# Minibinder substitutions against a bacterial aminotransferase

The target is a bacterial aminotransferase, or possibly one domain of it.

Target sequence: MNTPAQLALADMLRAEPEHYLALPDFYRQKRDILVNALNESRLEILPCEGTYFLLVDYSEVSTLDDVEFCQWLTQEHGVAAIPLSVFCADPFPHKLIRLCFAKKESTLLAAAERLRQL

Starting binder: SAYRQLKIGKFINSLDIKFMDKMDLINIVFESRSKEELIENLKEAIKEKEKTDKKLAEKIKEVLKEAKSN

The two are predicted to dock like this:
Amino acid sequence: MNTPAQLALADMLRAEPEHYLALPDFYRQKRDILVNALNESRLEILPCEGTYFLLVDYSEVSTLDDVEFCQWLTQEHGVAAIPLSVFCADPFPHKLIRLCFAKKESTLLAAAERLRQL
Amino acid sequence: SAYRQLKIGKFINSLDIKFMDKMDLINIVFESRSKEELIENLKEAIKEKEKTDKKLAEKIKEVLKEAKSN
């Protein structure tokens, strides 16, 4: 059974095997919208990033499991995230989600506004 | 429910399709606020891919069947 860190590393290597910091400029701009908001929040960005996703630890914000936290985030804040439980065997006791930045800038700006408050 | 979304997400993850296509479809699942919205979003994804990636469009139809069944 792979750990969340092993799965995140495998995803990163598949998406950007050599240079994940070499994202095209317009994707970097989109990534920075979320990164700046997350840095203003209690959410923690973890180092195993994919091409179009940030890996985020939400343990300072909520004790909900990741599936329920993602549901809460969408319903209460309109921000979509993917719980890492999708990729792992049950149970998954870690407070980890993925936030996608391959979206319209307007969607990212709206998400950023909500994320800063967490 | 959240656990319905998890079940469909795991189904998508098991498909033999490109990693980025999996991520796009899983993101659709967790962006959708209801079963009805998920079904609509999957139908739209099928139309988008039908002429450009017929194999992927057929896989999305499998996801649609899974969504309707749960």
């Amino acid at each position: 059974m792979n750990t969340p860190a092993q799965l995140a590393l495998a995803d990163m290597l598949r998406a950007e095997p050599e240079h994940y910091l070499a994202l095209p400029d317009f994707y970097r701009q989109k990534r920075d919208i979320l990164v700046n908001a997350l840095n203003e929040s209690r959410l923690e960005i973890l180092p195993c990033e994919g091409t179009y996703f940030l890996l985020v630890d939400y343990s300072e914000v909520s004790t909900l499991d990741d599936v329920e936290f993602c549901q809460w985030l969408t319903q209460e804040h309109g921000v979509a995230a993917i719980p890492l439980s999708v990729f792992c065997a049950d149970p998954f006791p870690h407070k980890l989600i993925r936030l996608c930045f391959a979206k319209k800038e307007s969607t990212l700006l709206a998400a950023a506004e909500r994320l800063r408050q967490l | 429910s959240a656990y319905r979304q998890l079940k469909i997400g795991k189904f998508i993850n098991s498909l033999d399709i490109k990693f980025m296509d999996k991520m796009d479809l899983i993101n659709i699942v967790f962006e959708s606020r209801s079963k009805e919205e998920l079904i609509e979003n999957l139908k739209e994804a099928i139309k988008e891919k039908e002429k450009t990636d017929k194999k992927l469009a057929e896989k999305i139809k499998e996801v649609l069947k899974e969504a309707k069944s749960n």

All structures and outcomes here are computed predictions, judged at the binding interface, rather than measurements.

## F19Y, M23E, N27I, F30Y

All four positions lie in the binder's second helix. M23 rests against target F53 and F87, and F30 against target P83 and V86. F19 only brushes target A15 and R98, and N27 grazes target I82, C100 and K103.

The modelled interface deteriorates sharply, and the starting design remains the reference. The mutant has no reliable placement. A charge among aromatic rings at position 23 may be costly, but no substitution is isolated.

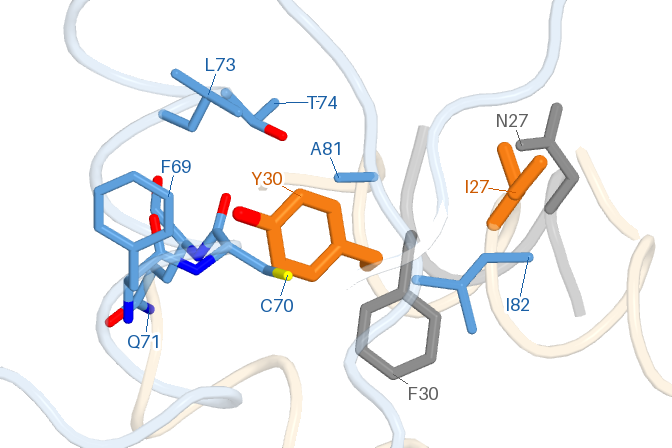
F30Y and N27I overlaid on the earlier pose near target C70, T74 and I82, with old side chains gray, new ones orange and target residues blue. Throughout, dashed lines are the polar contacts of just the one model drawn; the description keeps to bonds found in a majority of the models.

## M23I, N27Q

Binder M23 again starts against target F53 and F87, with N27 making only slight contact nearby.

The pair is computed to be favorable and becomes the reference. I23 keeps target F87 and exchanges F53 for I82, while Q27 extends its light contacts to target A80 and A81. A compact, branched hydrocarbon may fit this nonpolar patch better than flexible methionine, though the longer glutamine could also contribute.

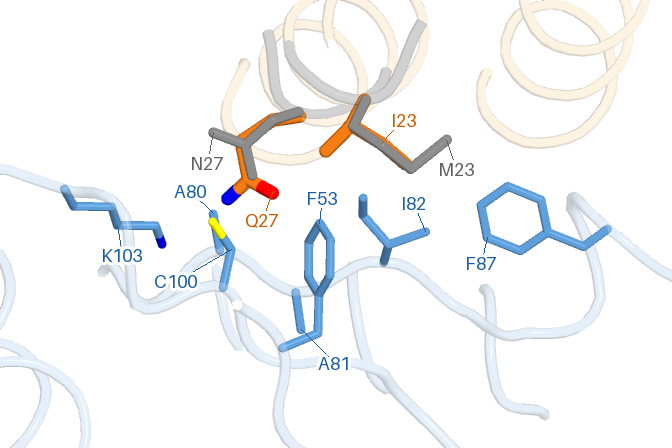
M23I and N27Q among target F53, I82, F87 and K103.

## M20E

Binder M20, in the second helix, touches target Y52 in the starting design but has no steady partner in the reference.

The modelled interaction gets stronger, and E20 is carried forward. Glutamate finds no steady partner either. Elsewhere, binder F19 settles against target F87, and binder R33 gains a hydrogen bond to the backbone of target Q75. The benefit seems indirect, perhaps because a charged side chain suits an exposed position better than a greasy one.

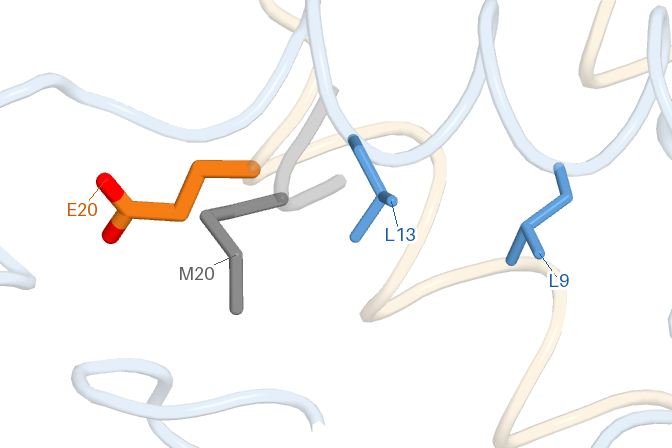
M20E with target L9 and L13.

## A2L, K10E, F19L, E31Q

Near the binder's N-terminus, A2 touches target V67 and E68. K10, in the first helix, lies against target V86 and hydrogen-bonds to the C88 backbone. Binder F19 contacts target A15, E16 and F87, while E31 skims target T74 and A80.

This mutant scores far below the reference and is dropped. It cannot be docked with confidence. Glutamate cannot donate lysine's hydrogen bond, and leucine lacks the broad face of a ring, so either loss could matter.

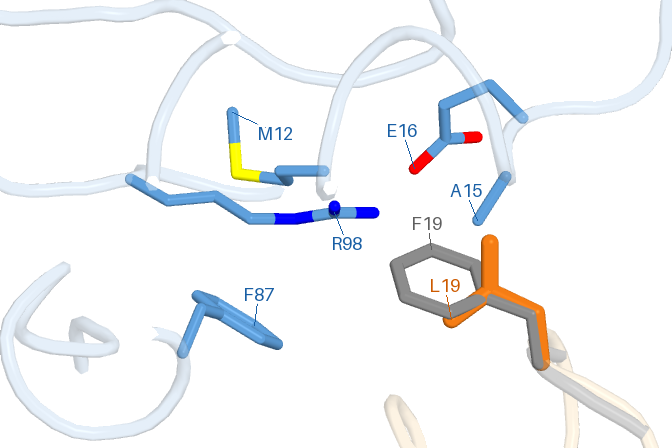
F19L overlaid on the earlier pose beside target A15, E16 and F87.

## K49I

Binder K49 sits in the third helix and has no lasting contact with the target.

The modelled interface is essentially unchanged, so the reference keeps K49. Isoleucine stays clear of the target too, which probably explains the indifference. Binder F19 loses its contact with target F87, suggesting that this contact alone is not decisive.

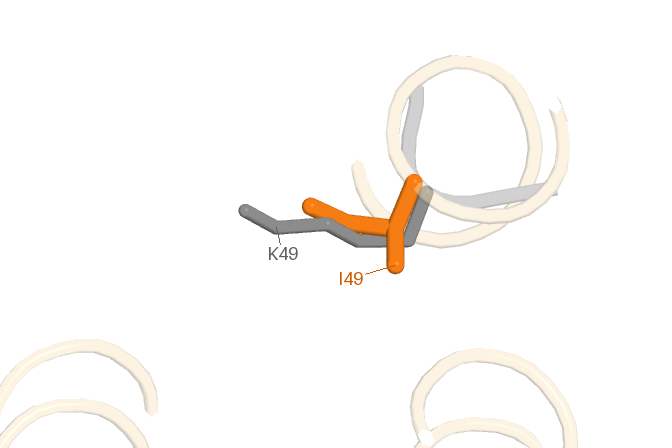
K49I, with no target residue close enough to draw.

## A2K, F19Y, F30D, R33Y

Binder A2 and F19 have the partners just described. F30 covers target P83 and V86, and its backbone hydrogen-bonds to target T74. R33, in the loop after the second helix, hydrogen-bonds to the backbones of target T74 and Q75.

The combination is far inferior by the score and is discarded. No dependable binding arrangement emerges. Aspartate puts a charge against a nonpolar surface, and tyrosine lacks arginine's array of hydrogen-bond donors, but their effects cannot be separated from the rest.

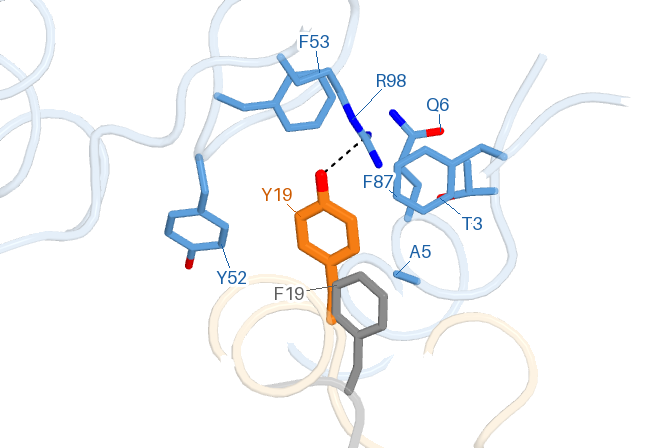
F19Y with target Y52, F53, F87 and R98.

## Y3F, L6D, I23V, K54P

Binder Y3, in the N-terminal loop, and K54, in the fourth helix, have no steady target partners. L6, in the first helix, lies against target V67, S85 and V86. Binder I23 touches target I82, F87 and R98.

The modelled interface improves, and all four substitutions enter the reference. F3 grazes target Q71, D6 retains only V67, V23 retains only R98, and P54 makes no steady contact. Binder A2 loses its contacts, but Q5 gains a hydrogen bond to target Q71, and K10 gains one to the target S85 backbone. A small reseating of the first helix may trade nonpolar contact for these bonds. No single substitution can take the credit.

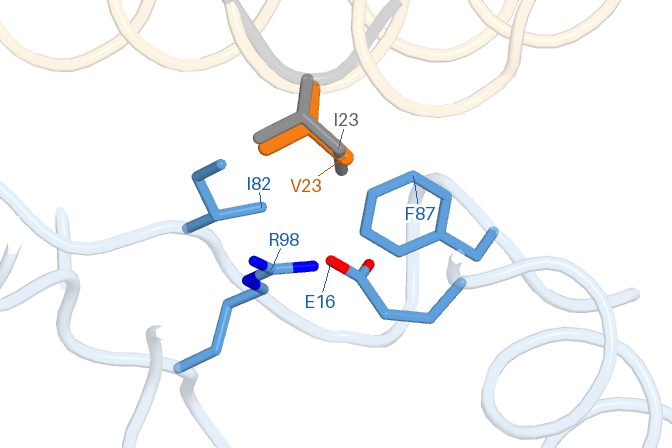
I23V beside target E16, I82, F87 and R98.

## D6E, F19N, F30L, E31R

Binder D6 touches target V67, and F19 now spans target M12, A15, E16 and F87. Binder F30 covers target P83 and V86, with E31 at the fringe near T74 and A80.

These changes are computed to be strongly unfavorable, and the reference stands. The mutant's position on the target is unresolved. Removing both rings plausibly strips away too much nonpolar contact, although the charge reversal at 31 may add to the cost.

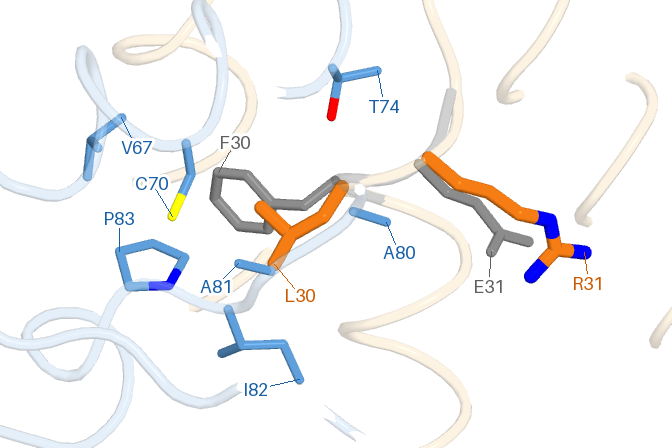
F30L and E31R overlaid on the earlier pose near target T74, A80 and P83.

## K10L, F19D, Q27L, F30R

Binder K10 hydrogen-bonds to the backbones of target S85 and C88, leans on V86 and forms a salt bridge with D90. Binder Q27 lightly touches target A80, I82, C100 and K103, while F19 and F30 occupy their largely nonpolar patches.

The modelled interaction gets much weaker, so nothing is kept. There is no trustworthy complex to inspect. The chemistry appears mismatched in both directions: leucine cannot make lysine's polar bonds, and charges replace both rings.

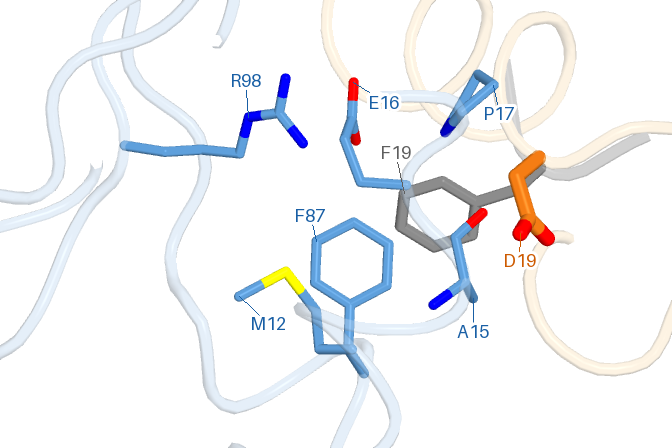
F19D overlaid on the earlier pose among target M12, A15, E16 and F87.

## F19D, V23I, Q27L, F30R

Binder V23 rests against target R98. F19, Q27 and F30 start with the same partners as in the previous mutant.

The result falls far below the reference by the score and is set aside. Again the placement is uncertain. Since binder K10 is intact here, keeping it is not enough to rescue these changes. Isoleucine at 23 has already been tolerated, which points toward the shared substitutions, particularly the lost rings.

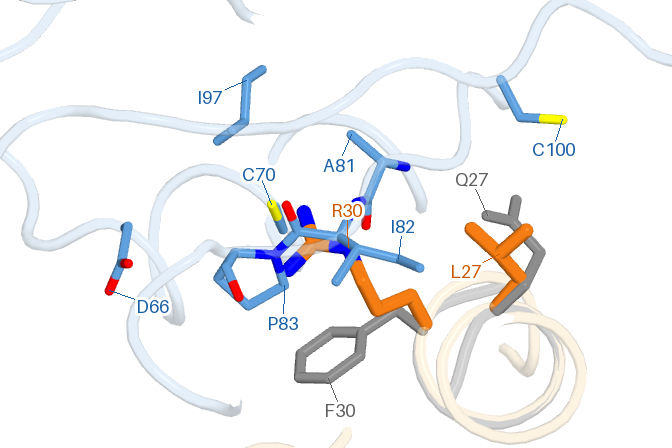
F30R and Q27L overlaid on the earlier pose near target C70, I82, P83 and C100.

## F19S, Q27E

Binder F19 lies across target M12, A15, E16 and F87, and Q27 sits just within reach of target K103 and its neighbors.

The mutant scores below the reference and is not adopted. The binder takes a different pose, with S19 against target F26 and E27 forming a salt bridge with target K103. Serine may be too small to hold the original patch, or the new charge may draw the binder away. Either way, the added salt bridge brings no net gain.

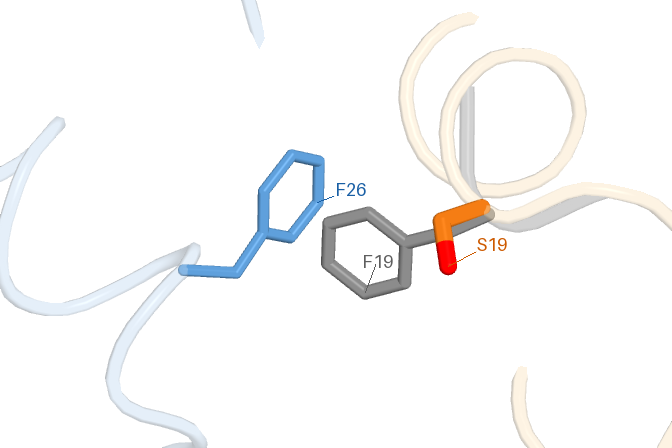
F19S beside target F26, with the old binder overlaid on the new pose.

## V23N

Binder V23 contacts target R98, close to the nonpolar I82 and F87.

The substitution is computed to be unfavorable, and valine stays. N23 only skims target I82 and R98. Binder F19 loses target F87, and binder R33 no longer lies snugly against target T74. As methionine, isoleucine and valine all support an interface here, the likely problem is a polar amide giving up water without gaining a good partner.

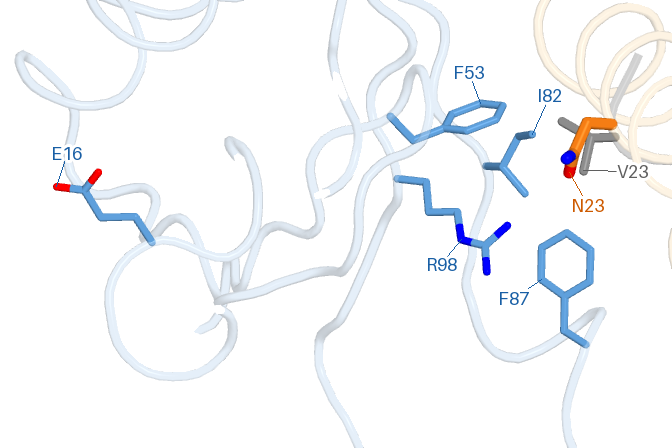
V23N among target F53, I82, F87 and R98.

## K10W, V23W, Q27I, R33S

Binder K10 bonds to target S85, C88 and D90, and R33 to target T74 and Q75. Between them, V23 meets target R98, and Q27 grazes the area around target I82.

The modelled interface deteriorates severely, leaving the reference in place. The prediction gives no credible docking. Both long, basic side chains are gone, and tryptophan may crowd a space that accommodates valine, but the cause cannot be narrowed further.

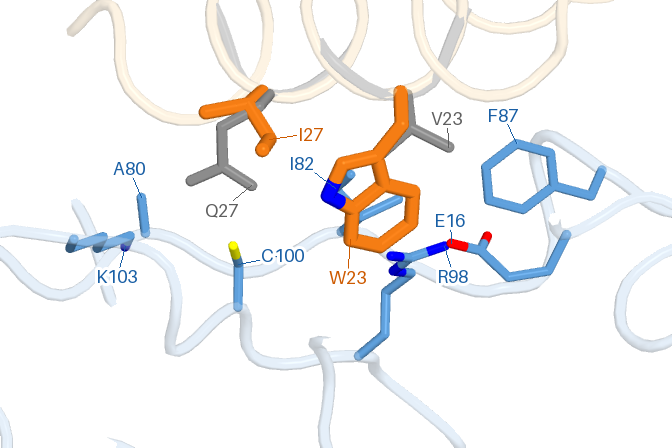
V23W and Q27I overlaid on the earlier pose near target I82, F87, R98 and K103.

## N13E, Q27E

Binder N13, in the first helix, rests on target F87. Binder Q27 makes glancing contact with target A80, I82, C100 and K103.

This pair is far inferior by the score and is not retained. The pose shifts: E13 hydrogen-bonds to target Y52, E27 merely brushes target A102 and K103, and binder F19 loses target A15. A carboxylate may be poorly suited to lying against the F87 ring. However, Q27E also appears in the earlier displaced mutant and could share the blame.

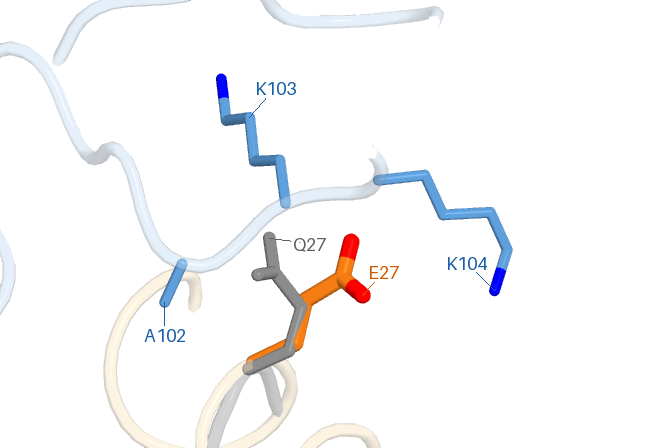
Q27E near target A102, K103 and K104, with the old binder overlaid on the new pose.

## Q5H, K10T, E20M, Q27R

Binder Q5 hydrogen-bonds to target Q71, and K10 reaches target S85, C88 and D90. Binder E20 just touches target P17, and Q27 lies near target K103.

The modelled interaction weakens greatly, and the mutant is dropped. Its binding mode is undetermined. Threonine is probably too short to replace lysine, arginine may repel target K103, and E20M reverses a substitution that helped on its own.

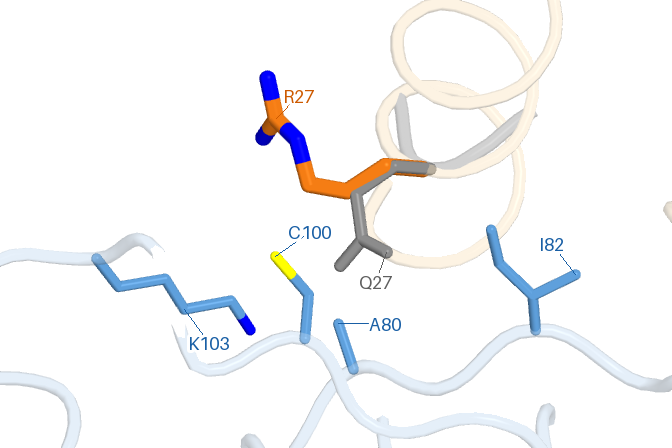
Q27R overlaid on the earlier pose beside target A80, I82, C100 and K103.

## F30A, E31V

Binder F30 covers target P83 and V86 and bonds to T74 through its backbone. Its neighbor E31 has only marginal contact with target T74 and A80.

The mutant scores far below the reference, which is unchanged. No stable placement is predicted. Alanine could still make the backbone bond, so the missing ring is the likeliest cause. Valine is also a poor helix former, and its contribution cannot be excluded.

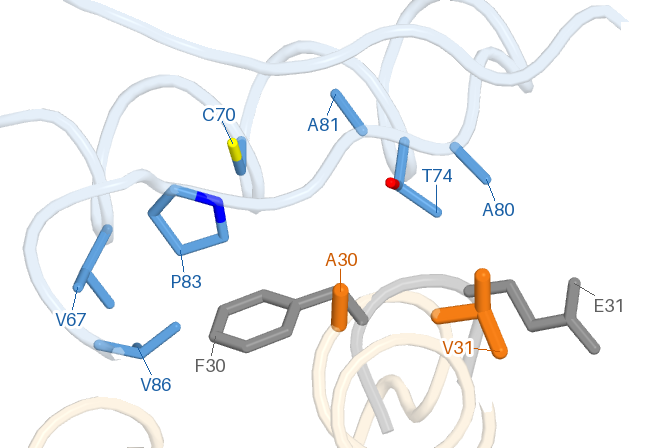
F30A and E31V with target T74, A80, P83 and V86.

## F3L, N13A, Q27N, R33Q

Binder F3 brushes target Q71, N13 rests on target F87, and Q27 grazes target I82 and its neighbors. Binder R33 lies along target T74 and Q75, hydrogen-bonding to their backbones.

The set is computed to be highly unfavorable and is not carried forward. The binder's location is again uncertain. Asparagine at 27 is tolerated in the starting design, so the shortened side chains at 13 and 33 are more plausible causes, though neither is isolated.

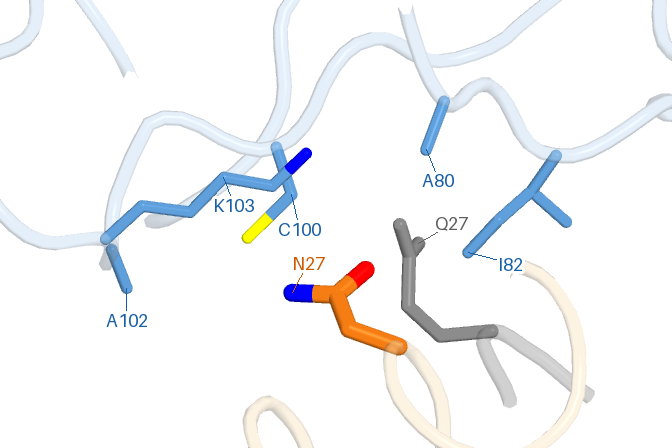
Q27N beside target A80, I82, C100 and K103.

## The final design

The best design is the reference established by Y3F, L6D, I23V and K54P. Relative to the start it carries Y3F, L6D, M20E, M23V, N27Q and K54P. It scores far above the starting design, and its interface is predicted with confidence.

Final binder: SAFRQDKIGKFINSLDIKFEDKVDLIQIVFESRSKEELIENLKEAIKEKEKTDPKLAEKIKEVLKEAKSN

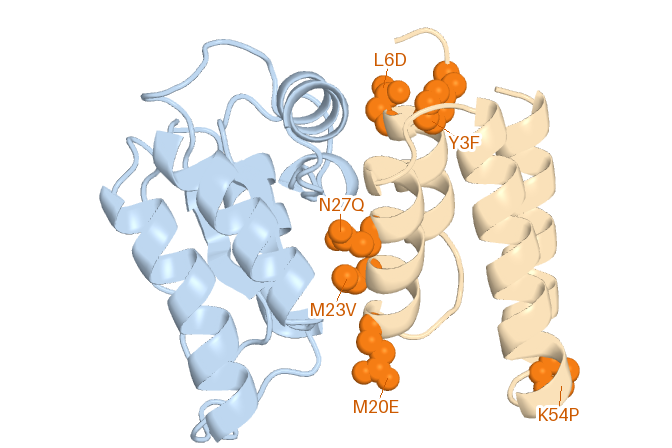
The whole final complex, with the target pale blue, the binder pale orange and side chains that differ from the start as orange spheres.

## What the predictions favor against this target

The predictions favor a nonpolar face on the binder's second helix. F19 covers target M12, A15, E16 and F87, and F30 covers target P83 and V86. Every mutant replacing either phenylalanine scores worse, though always alongside other substitutions. Between them, binder I26, never varied, contacts target I82, V86 and F87. Position 23 favors a compact hydrophobic residue such as valine or isoleucine, and asparagine alone there weakens the modelled interaction.

Around this face, the preference is for long hydrogen-bond donors: binder K10 for the target S85 and C88 backbones and the D90 carboxylate, and binder R33 for the target T74 and Q75 backbones. The evidence for both comes from combined substitutions. Neutral amides are favored at binder positions 5, facing target Q71, 13, against target F87, and 27, near target K103. Glutamate outperforms methionine at the peripheral position 20, and aspartate is tolerated at 6.

The predictions argue against shrinking or charging the two rings, making position 23 polar, and replacing K10 or R33. They also give no support to adding a salt bridge or hydrogen bond when it comes with a shift away from the original pose.